Designing a minibinder against a bacterial hydrogenase expression/formation protein

The target is a bacterial hydrogenase expression/formation protein.

Target sequence: MSHNILVLGVGNVLLADEGAGVRVVEQLQRRYVFPPQVELIDGGTMGLDLLGYLDDKTHLFIVDAIISRKPPGSVVIEKLSDPPAYFRQKISPHQIGLSELLAVASMQDCLPPDITLFGIVPLDLATGLEMSCEVSRAVEQVVLAVVKELALLGVEGSAVSC

Starting binder sequence: SFLFFFFFLSYNFAIKEFKKLKKNGDKDGLRELYLLYEALKFLYEFLVERYSDSDDPIARFFLRLAKAFYNRLKRYFEKIFQ

The predicted pose of the binder on its target:
Amino acid sequence: MSHNILVLGVGNVLLADEGAGVRVVEQLQRRYVFPPQVELIDGGTMGLDLLGYLDDKTHLFIVDAIISRKPPGSVVIEKLSDPPAYFRQKISPHQIGLSELLAVASMQDCLPPDITLFGIVPLDLATGLEMSCEVSRAVEQVVLAVVKELALLGVEGSAVSC
Amino acid sequence: SFLFFFFFLSYNFAIKEFKKLKKNGDKDGLRELYLLYEALKFLYEFLVERYSDSDDPIARFFLRLAKAFYNRLKRYFEKIFQ
Repeated sequence: MSHNILVLGVGNVLLADEGAGVRVVEQLQRRYVFPPQVELIDGGTMGLDLLGYLDDKTHLFIVDAIISRKPPGSVVIEKLSDPPAYFRQKISPHQIGLSELLAVASMQDCLPPDITLFGIVPLDLATGLEMSCEVSRAVEQVVLAVVKELALLGVEGSAVSC
Repeated sequence: SFLFFFFFLSYNFAIKEFKKLKKNGDKDGLRELYLLYEALKFLYEFLVERYSDSDDPIARFFLRLAKAFYNRLKRYFEKIFQ
């Protein structure tokens, strides 16, 4: 069966660690060439404007800064059973918009059936472009985890220096 | 308002037809689907002109939703006609 994977990074890069999901996608875009079955999207805070990108995808990887009791810089990787509900309880405006997107996508019958969260626990959400050291290390960890998960689906990326 | 309702109803019909065309390759109704898309594009542009400056949160939400739906339909249109 052919896989079509969307890797969606969300968050606000102007708010330090809140942009971690976008930074992961930026790193993937810079460091790898993937086959056409993989679409890497800097979703920023776009919310509902992302709806069309979900069409015909078998897998959705959401990369986002998440609220968790784990220490800052922790990485959480999990399959989501009720994706709109997961993000409904979040404080950040981009996470409210993500909840709206996933709910509308479900109603429009275009929500991918397999959804995995690659979450990073932030330390610093103040205004600024620099991520904390803990979260910068977690971004690298998630870049490698995404590449590994894609490889397990049979979709190999090539490092740019090849 | 009635214009939003008409847009959403027409959009739901159009997206079903675009999905059928993509899945089956059936070319029946291709001209009608093209004309429907053009009508939806015009209606969307009219909704933007009328409501883009609105302070009404309900109108603003419907315009955001209309934008998302129009852009989704446009992606299908471009794959079929361009």

All structures and binding outcomes described here are computed rather than measured.

In the first trial, introducing Lys20Arg, Tyr76Leu and Ile80Ala into the binder increases its predicted affinity. Of these positions, only 76, on helix 3, steadily touches the target. Leucine gives up the tyrosine's hydrogen bond to target Asp55 but still rests against it, while binder Lys79 comes near the like-charged target Lys57. These contacts do not explain the gain. All three edits carry forward into the baseline, the best design so far.

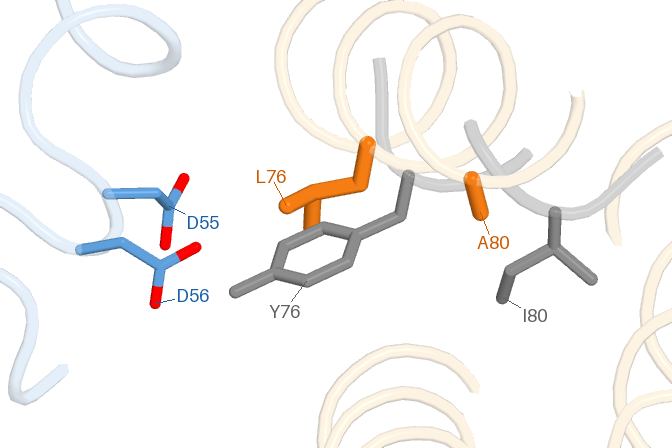
Tyr76Leu and Ile80Ala with target Asp55 and Asp56; old side chains are gray, new ones orange and target residues blue. Each close-up shows one of several predicted models, with close polar atoms joined by dashes; only those that persist from model to model count as bonds in the text.

With Phe69Leu, predicted affinity falls below the baseline. The phenylalanine lies against target Leu51, Val104 and Gln108, whereas leucine reaches only Gln108. The smaller side chain probably leaves this hydrophobic patch poorly covered, and Phe69 stays.

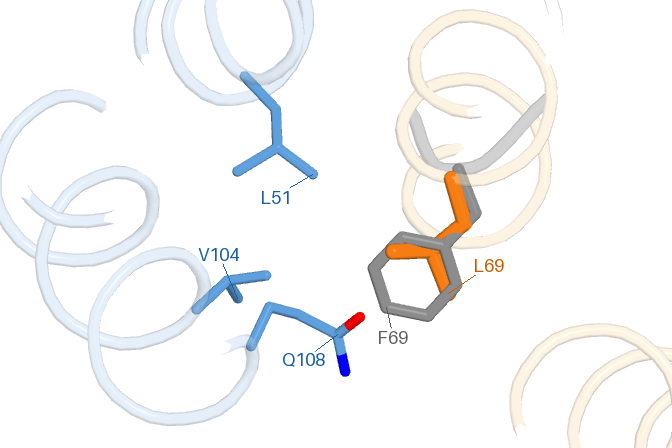
Phe69Leu with target Leu51, Val104 and Gln108.

When introduced together, Arg72Tyr, Arg75Val and Leu76Glu severely impair predicted binding. In the baseline, binder Arg72 forms a salt bridge with target Asp55 and a hydrogen bond with Gln108, while binder Arg75 pairs with target Glu39 and hydrogen-bonds to the Gly52 backbone. The variant cannot be placed reliably and is dropped. Removing both positive charges while adding a carboxylate near Asp55 plausibly turns attraction into repulsion.

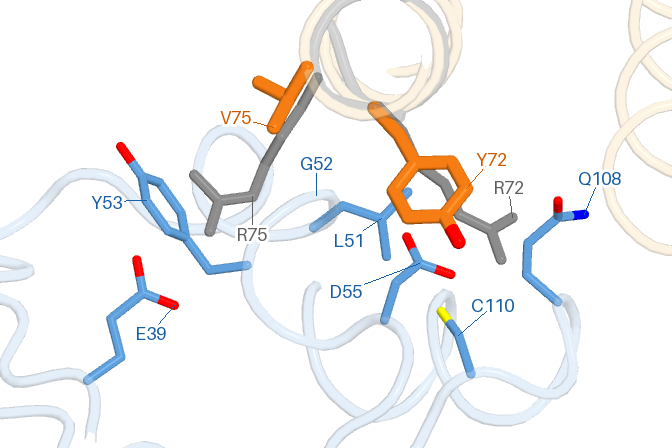
Arg72Tyr and Arg75Val, overlaid on the baseline pose, with target residues including Glu39, Gly52, Asp55 and Gln108.

Tyr11Ser makes for a much worse predicted binder. From helix 1, the tyrosine lies against target Gln108 and hydrogen-bonds to it; serine appears too short to do either. Binder Phe69 also loses touch with target Val104, suggesting that the tyrosine supports nearby packing. A new salt bridge from binder Lys19 to target Asp55 does not compensate, and Tyr11 is retained.

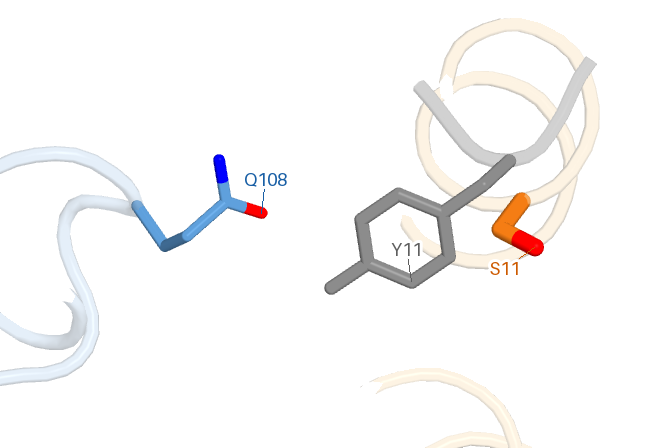
Tyr11Ser with target Gln108.

Introducing Leu65Asn sharply decreases predicted affinity. The leucine, on helix 3, sits against target Val104, but asparagine merely grazes target Leu48. A polar amide is probably a poor partner for these nonpolar side chains, and the edit is discarded.

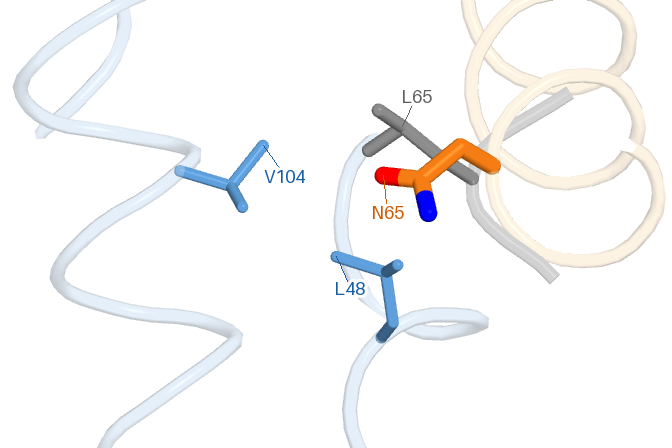
Leu65Asn with target Leu48 and Val104.

With Asn12Leu, Lys67Asn and Ala68Val, computed affinity is greatly diminished, so the baseline stands. Binder position 12 only brushes target Gln108 either way. Asn67 loses the lysine's salt bridge to target Asp49, and Val68 touches target Leu51 as well as Leu48. Elsewhere, binder Arg64 switches from target Glu100 to Asp49, and binder Leu65 leaves target Val104. Lost charge and added bulk may both shift helix 3.

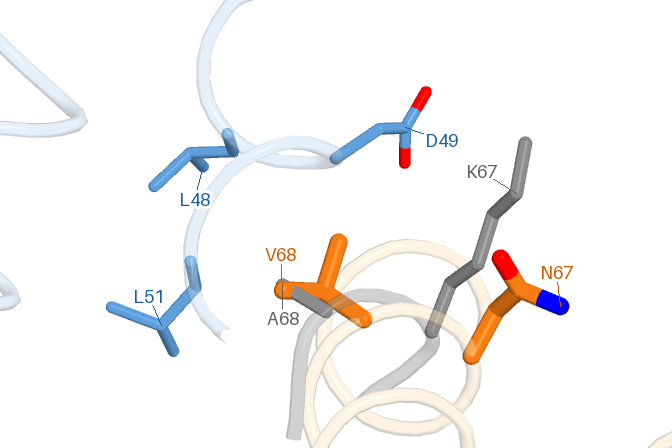
Ala68Val and Lys67Asn with target Leu48, Asp49 and Leu51.

When introduced into the binder, Tyr11Phe, Asn12Arg and Leu65Pro strongly impair modelled binding. No dependable bound arrangement emerges, so any explanation rests on chemistry. Phenylalanine lacks the tyrosine's hydroxyl for bonding to target Gln108, and proline may distort helix 3 where it meets target Val104. None of the edits is kept.

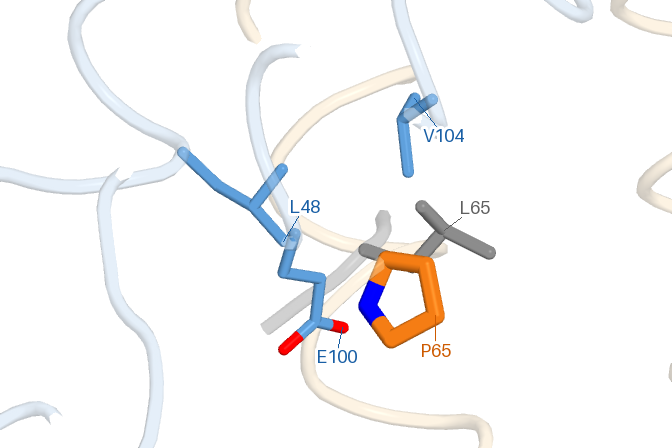
Leu65Pro with target Leu48, Glu100 and Val104.

Lys19Ser, Leu65Ala and Ala68Val make for a far weaker predicted binder and are set aside. Ser19 loses the lysine's glancing contact with target Gln108 and Asp109, and Ala65 no longer reaches target Val104. Val68 again adds contact with target Leu51, while binder Lys67 stops packing against target Asp49. Extra bulk at 68 apparently cannot make up for what is removed.

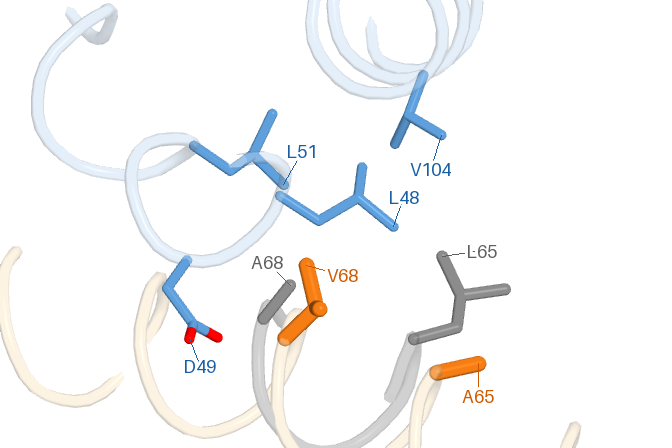
Ala68Val and Leu65Ala with target Leu48, Asp49, Leu51 and Val104.

Introducing Ala68Asp, Phe69Met and Arg72Lys greatly decreases expected affinity. The variant's position on the target is uncertain. In the baseline geometry, aspartate would put a charge against target Leu48, methionine would replace the ring covering Leu51 and Val104, and lysine might struggle to engage both Asp55 and Gln108. Any of these could contribute, and the baseline is unchanged.

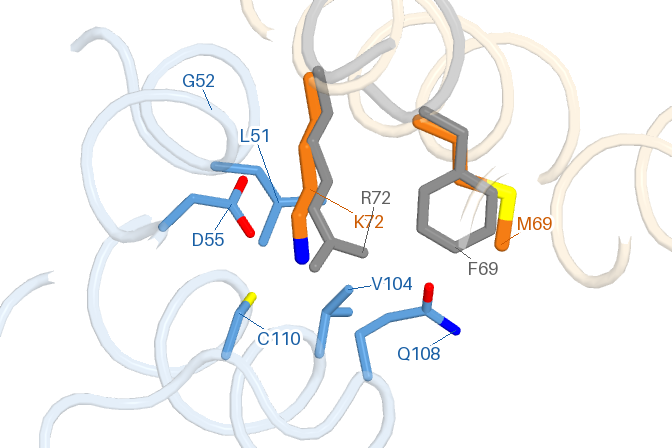
Arg72Lys and Phe69Met, overlaid on the baseline pose, with target residues including Leu51, Asp55, Val104 and Gln108.

With Tyr11Phe, Phe69Trp and Leu76Ile, predicted affinity drops far below the baseline. The edits look conservative, yet yield no trustworthy complex and are not kept. Possibly the hydrogen bond to target Gln108 is missed, tryptophan crowds target Leu51 and Val104, or isoleucine fits less well beside target Asp55.

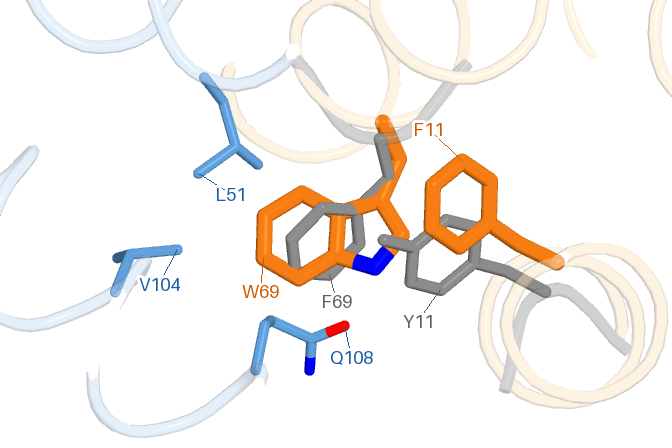
Phe69Trp and Tyr11Phe with target Leu51, Val104 and Gln108.

When combined, Phe61Leu, Leu65Lys and Arg72Lys severely impair predicted binding and are dropped. Binder Phe61 only skims target Glu100 in the baseline, and the new contacts cannot be assigned with confidence. A charge facing target Val104 and the loss of arginine's broad guanidinium group at target Asp55 are plausible causes, though the trial separates neither.

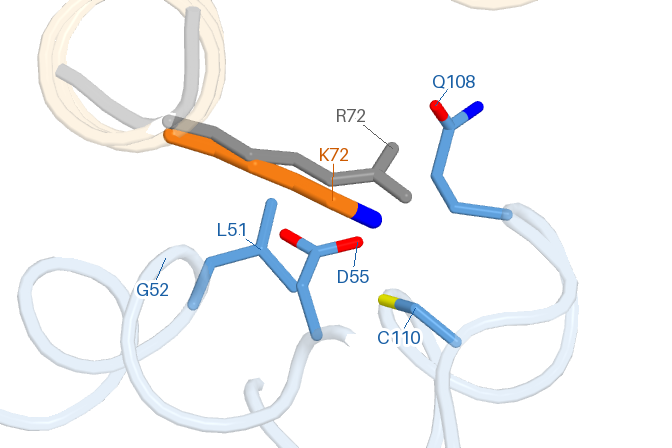
Arg72Lys, overlaid on the baseline pose, with target Leu51, Gly52, Asp55, Gln108 and Cys110.

Lys22Arg, Ile58Val and Lys67Arg make for a better predicted binder. On helix 1, Arg22 forms a salt bridge with target Asp56, which Lys22 makes in the starting design but not in the baseline. Arg67 preserves the bridge to target Asp49, and position 58 has no steady contact before or after. Arginine's longer reach may help, although no single edit can be credited. All three enter the baseline.

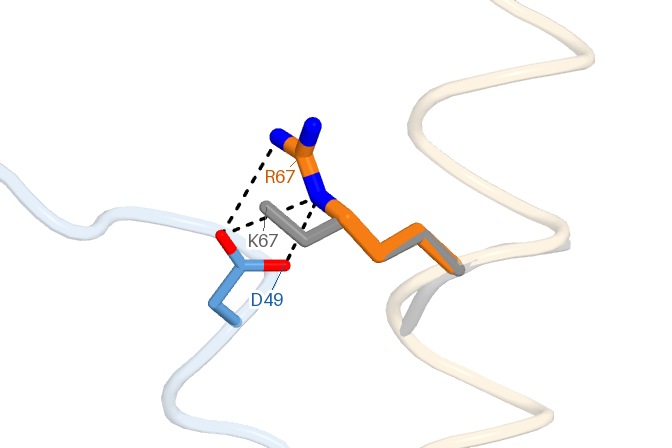
Lys67Arg with target Asp49.

Introducing Tyr37Phe leaves predicted affinity about the same. This position lies on helix 2, where neither ring makes lasting contact with the target, so the hydroxyl probably matters little to the interface. The baseline keeps Tyr37.

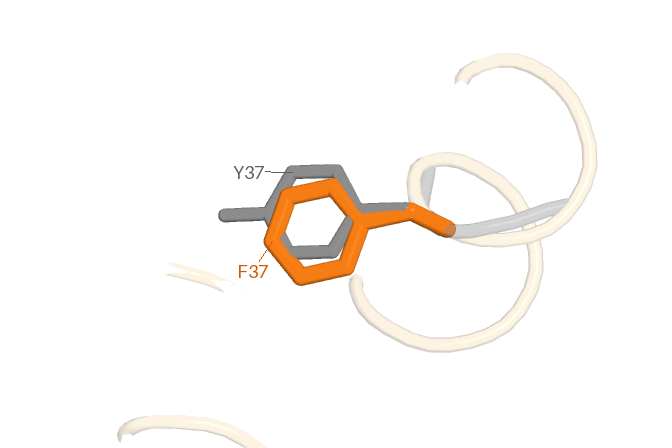
Tyr37Phe, with no target residue near enough to be drawn.

With Arg67Asn, Ala68Ile and Arg75Leu, modelled affinity is much lower than that of the baseline, which stands. The salt bridges to target Asp49 and Glu39 disappear, as does the hydrogen bond to the Gly52 backbone, although Leu75 still lies against target Gly52 and Tyr53. Ile68 touches target Leu48 and Leu51, as alanine does in this baseline, but binder Arg64 and Leu65 lose target Glu100 and Val104. The larger side chain may be propping the surfaces apart.

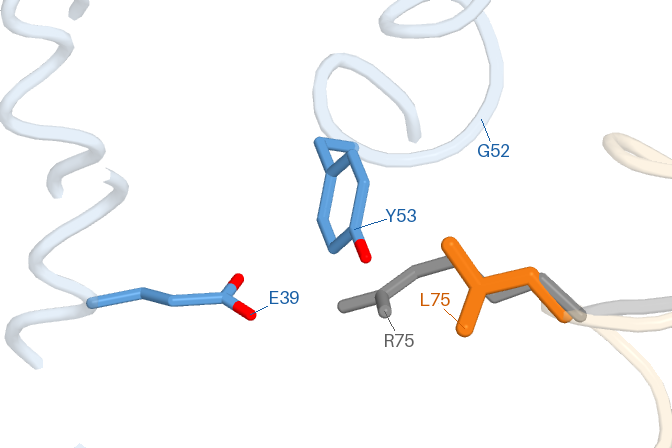
Arg75Leu with target Glu39, Gly52 and Tyr53.

When introduced together, Phe61Val, Ala68Thr and Leu76Val greatly impair computed binding and are discarded. Val61 loses light contact with target Leu48 and Glu100, and Val76 scarcely reaches target Asp55. Thr68 keeps the alanine's partners, yet binder Leu65 again leaves target Val104, and binder Arg72 no longer packs against Asp55. All three new residues are beta-branched, which may also destabilize helix 3.

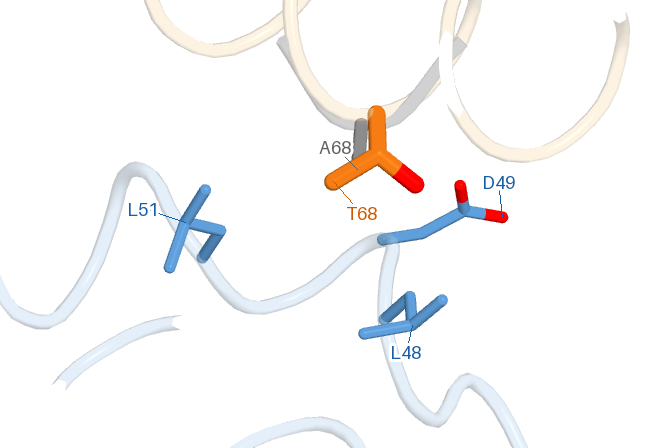
Ala68Thr with target Leu48, Asp49 and Leu51.

Asn71Leu makes for a stronger predicted binder. On helix 3, the asparagine only brushes target Asp49, whereas leucine settles against it. Closer packing is a likely reason, perhaps aided by leucine's greater preference for helices. The edit joins the baseline.

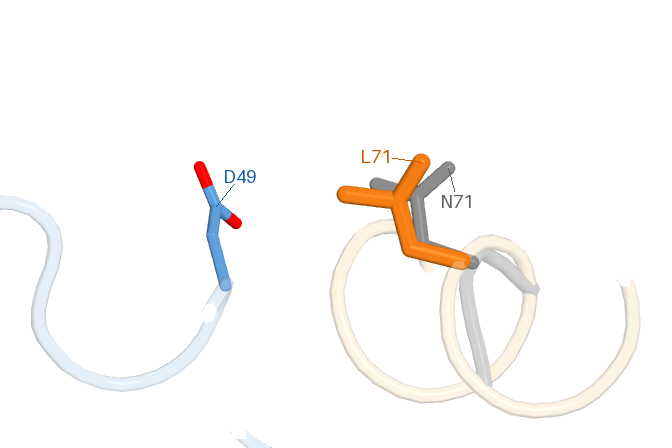
Asn71Leu with target Asp49.

Introducing Tyr11Glu, Arg67Leu and Lys79Arg sharply decreases predicted affinity. Glu11 loses the tyrosine's hold on target Gln108, and Leu67 cannot form a salt bridge with target Asp49. These losses seem to outweigh any benefit from Arg79 no longer sitting near target Lys57, or from a new bridge between binder Lys19 and target Asp55. The edits are not kept.

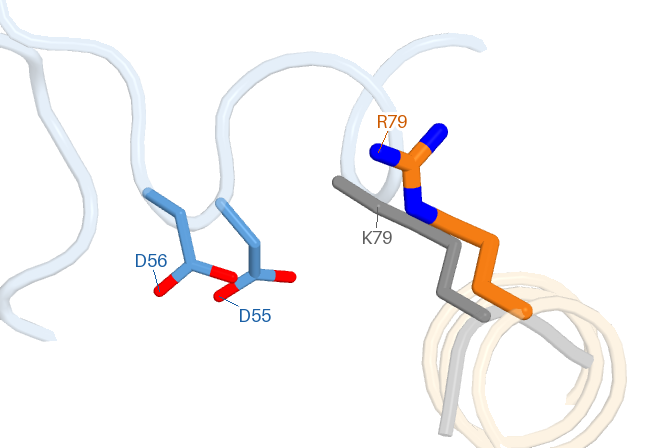
Lys79Arg with target Asp55 and Asp56.

The best design overall carries Lys20Arg, Lys22Arg, Ile58Val, Lys67Arg, Asn71Leu, Tyr76Leu and Ile80Ala. It is predicted to bind far better than the starting design, and its interface is modelled with confidence.

Final binder sequence: SFLFFFFFLSYNFAIKEFKRLRKNGDKDGLRELYLLYEALKFLYEFLVERYSDSDDPVARFFLRLARAFYLRLKRLFEKAFQ

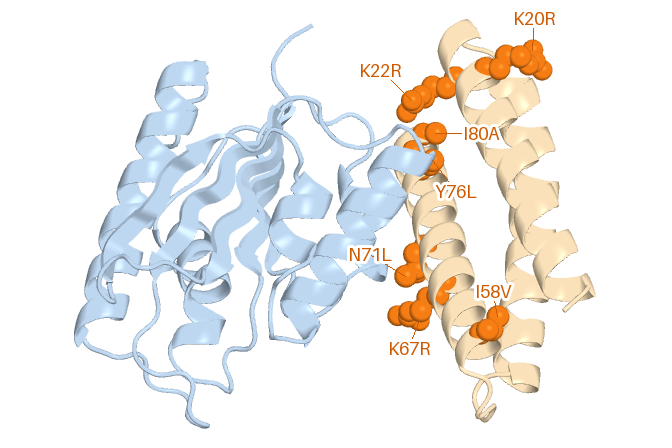
The final complex, with the target pale blue, the binder pale orange and side chains that differ from the start as orange spheres.

The predictions favor a binder whose helix 3 lays a closely fitted nonpolar face over target Leu48, Leu51 and Val104, using leucine at 65, a small alanine at 68 and phenylalanine at 69. Tyrosine at 11 reaches from helix 1 to target Gln108, and leucine at 71 adds packing against target Asp49. Single edits support the choices at 11, 65, 69 and 71.

Around this core, the predictions favor positive side chains facing the target's acids. Binder arginines 22, 64, 67, 72 and 75 pair with target Asp56, Glu100, Asp49, Asp55 and Glu39, respectively, while leucine is accommodated at 76. These preferences rest on modelled contacts and combined edits, so they are less certain.

The predictions argue against serine at 11, asparagine at 65 and leucine at 69. Enlarging Ala68, replacing Arg72 or removing the positive charge at 67 or 75 also looks best avoided: every such variant is predicted to bind far worse, although each carries other edits too.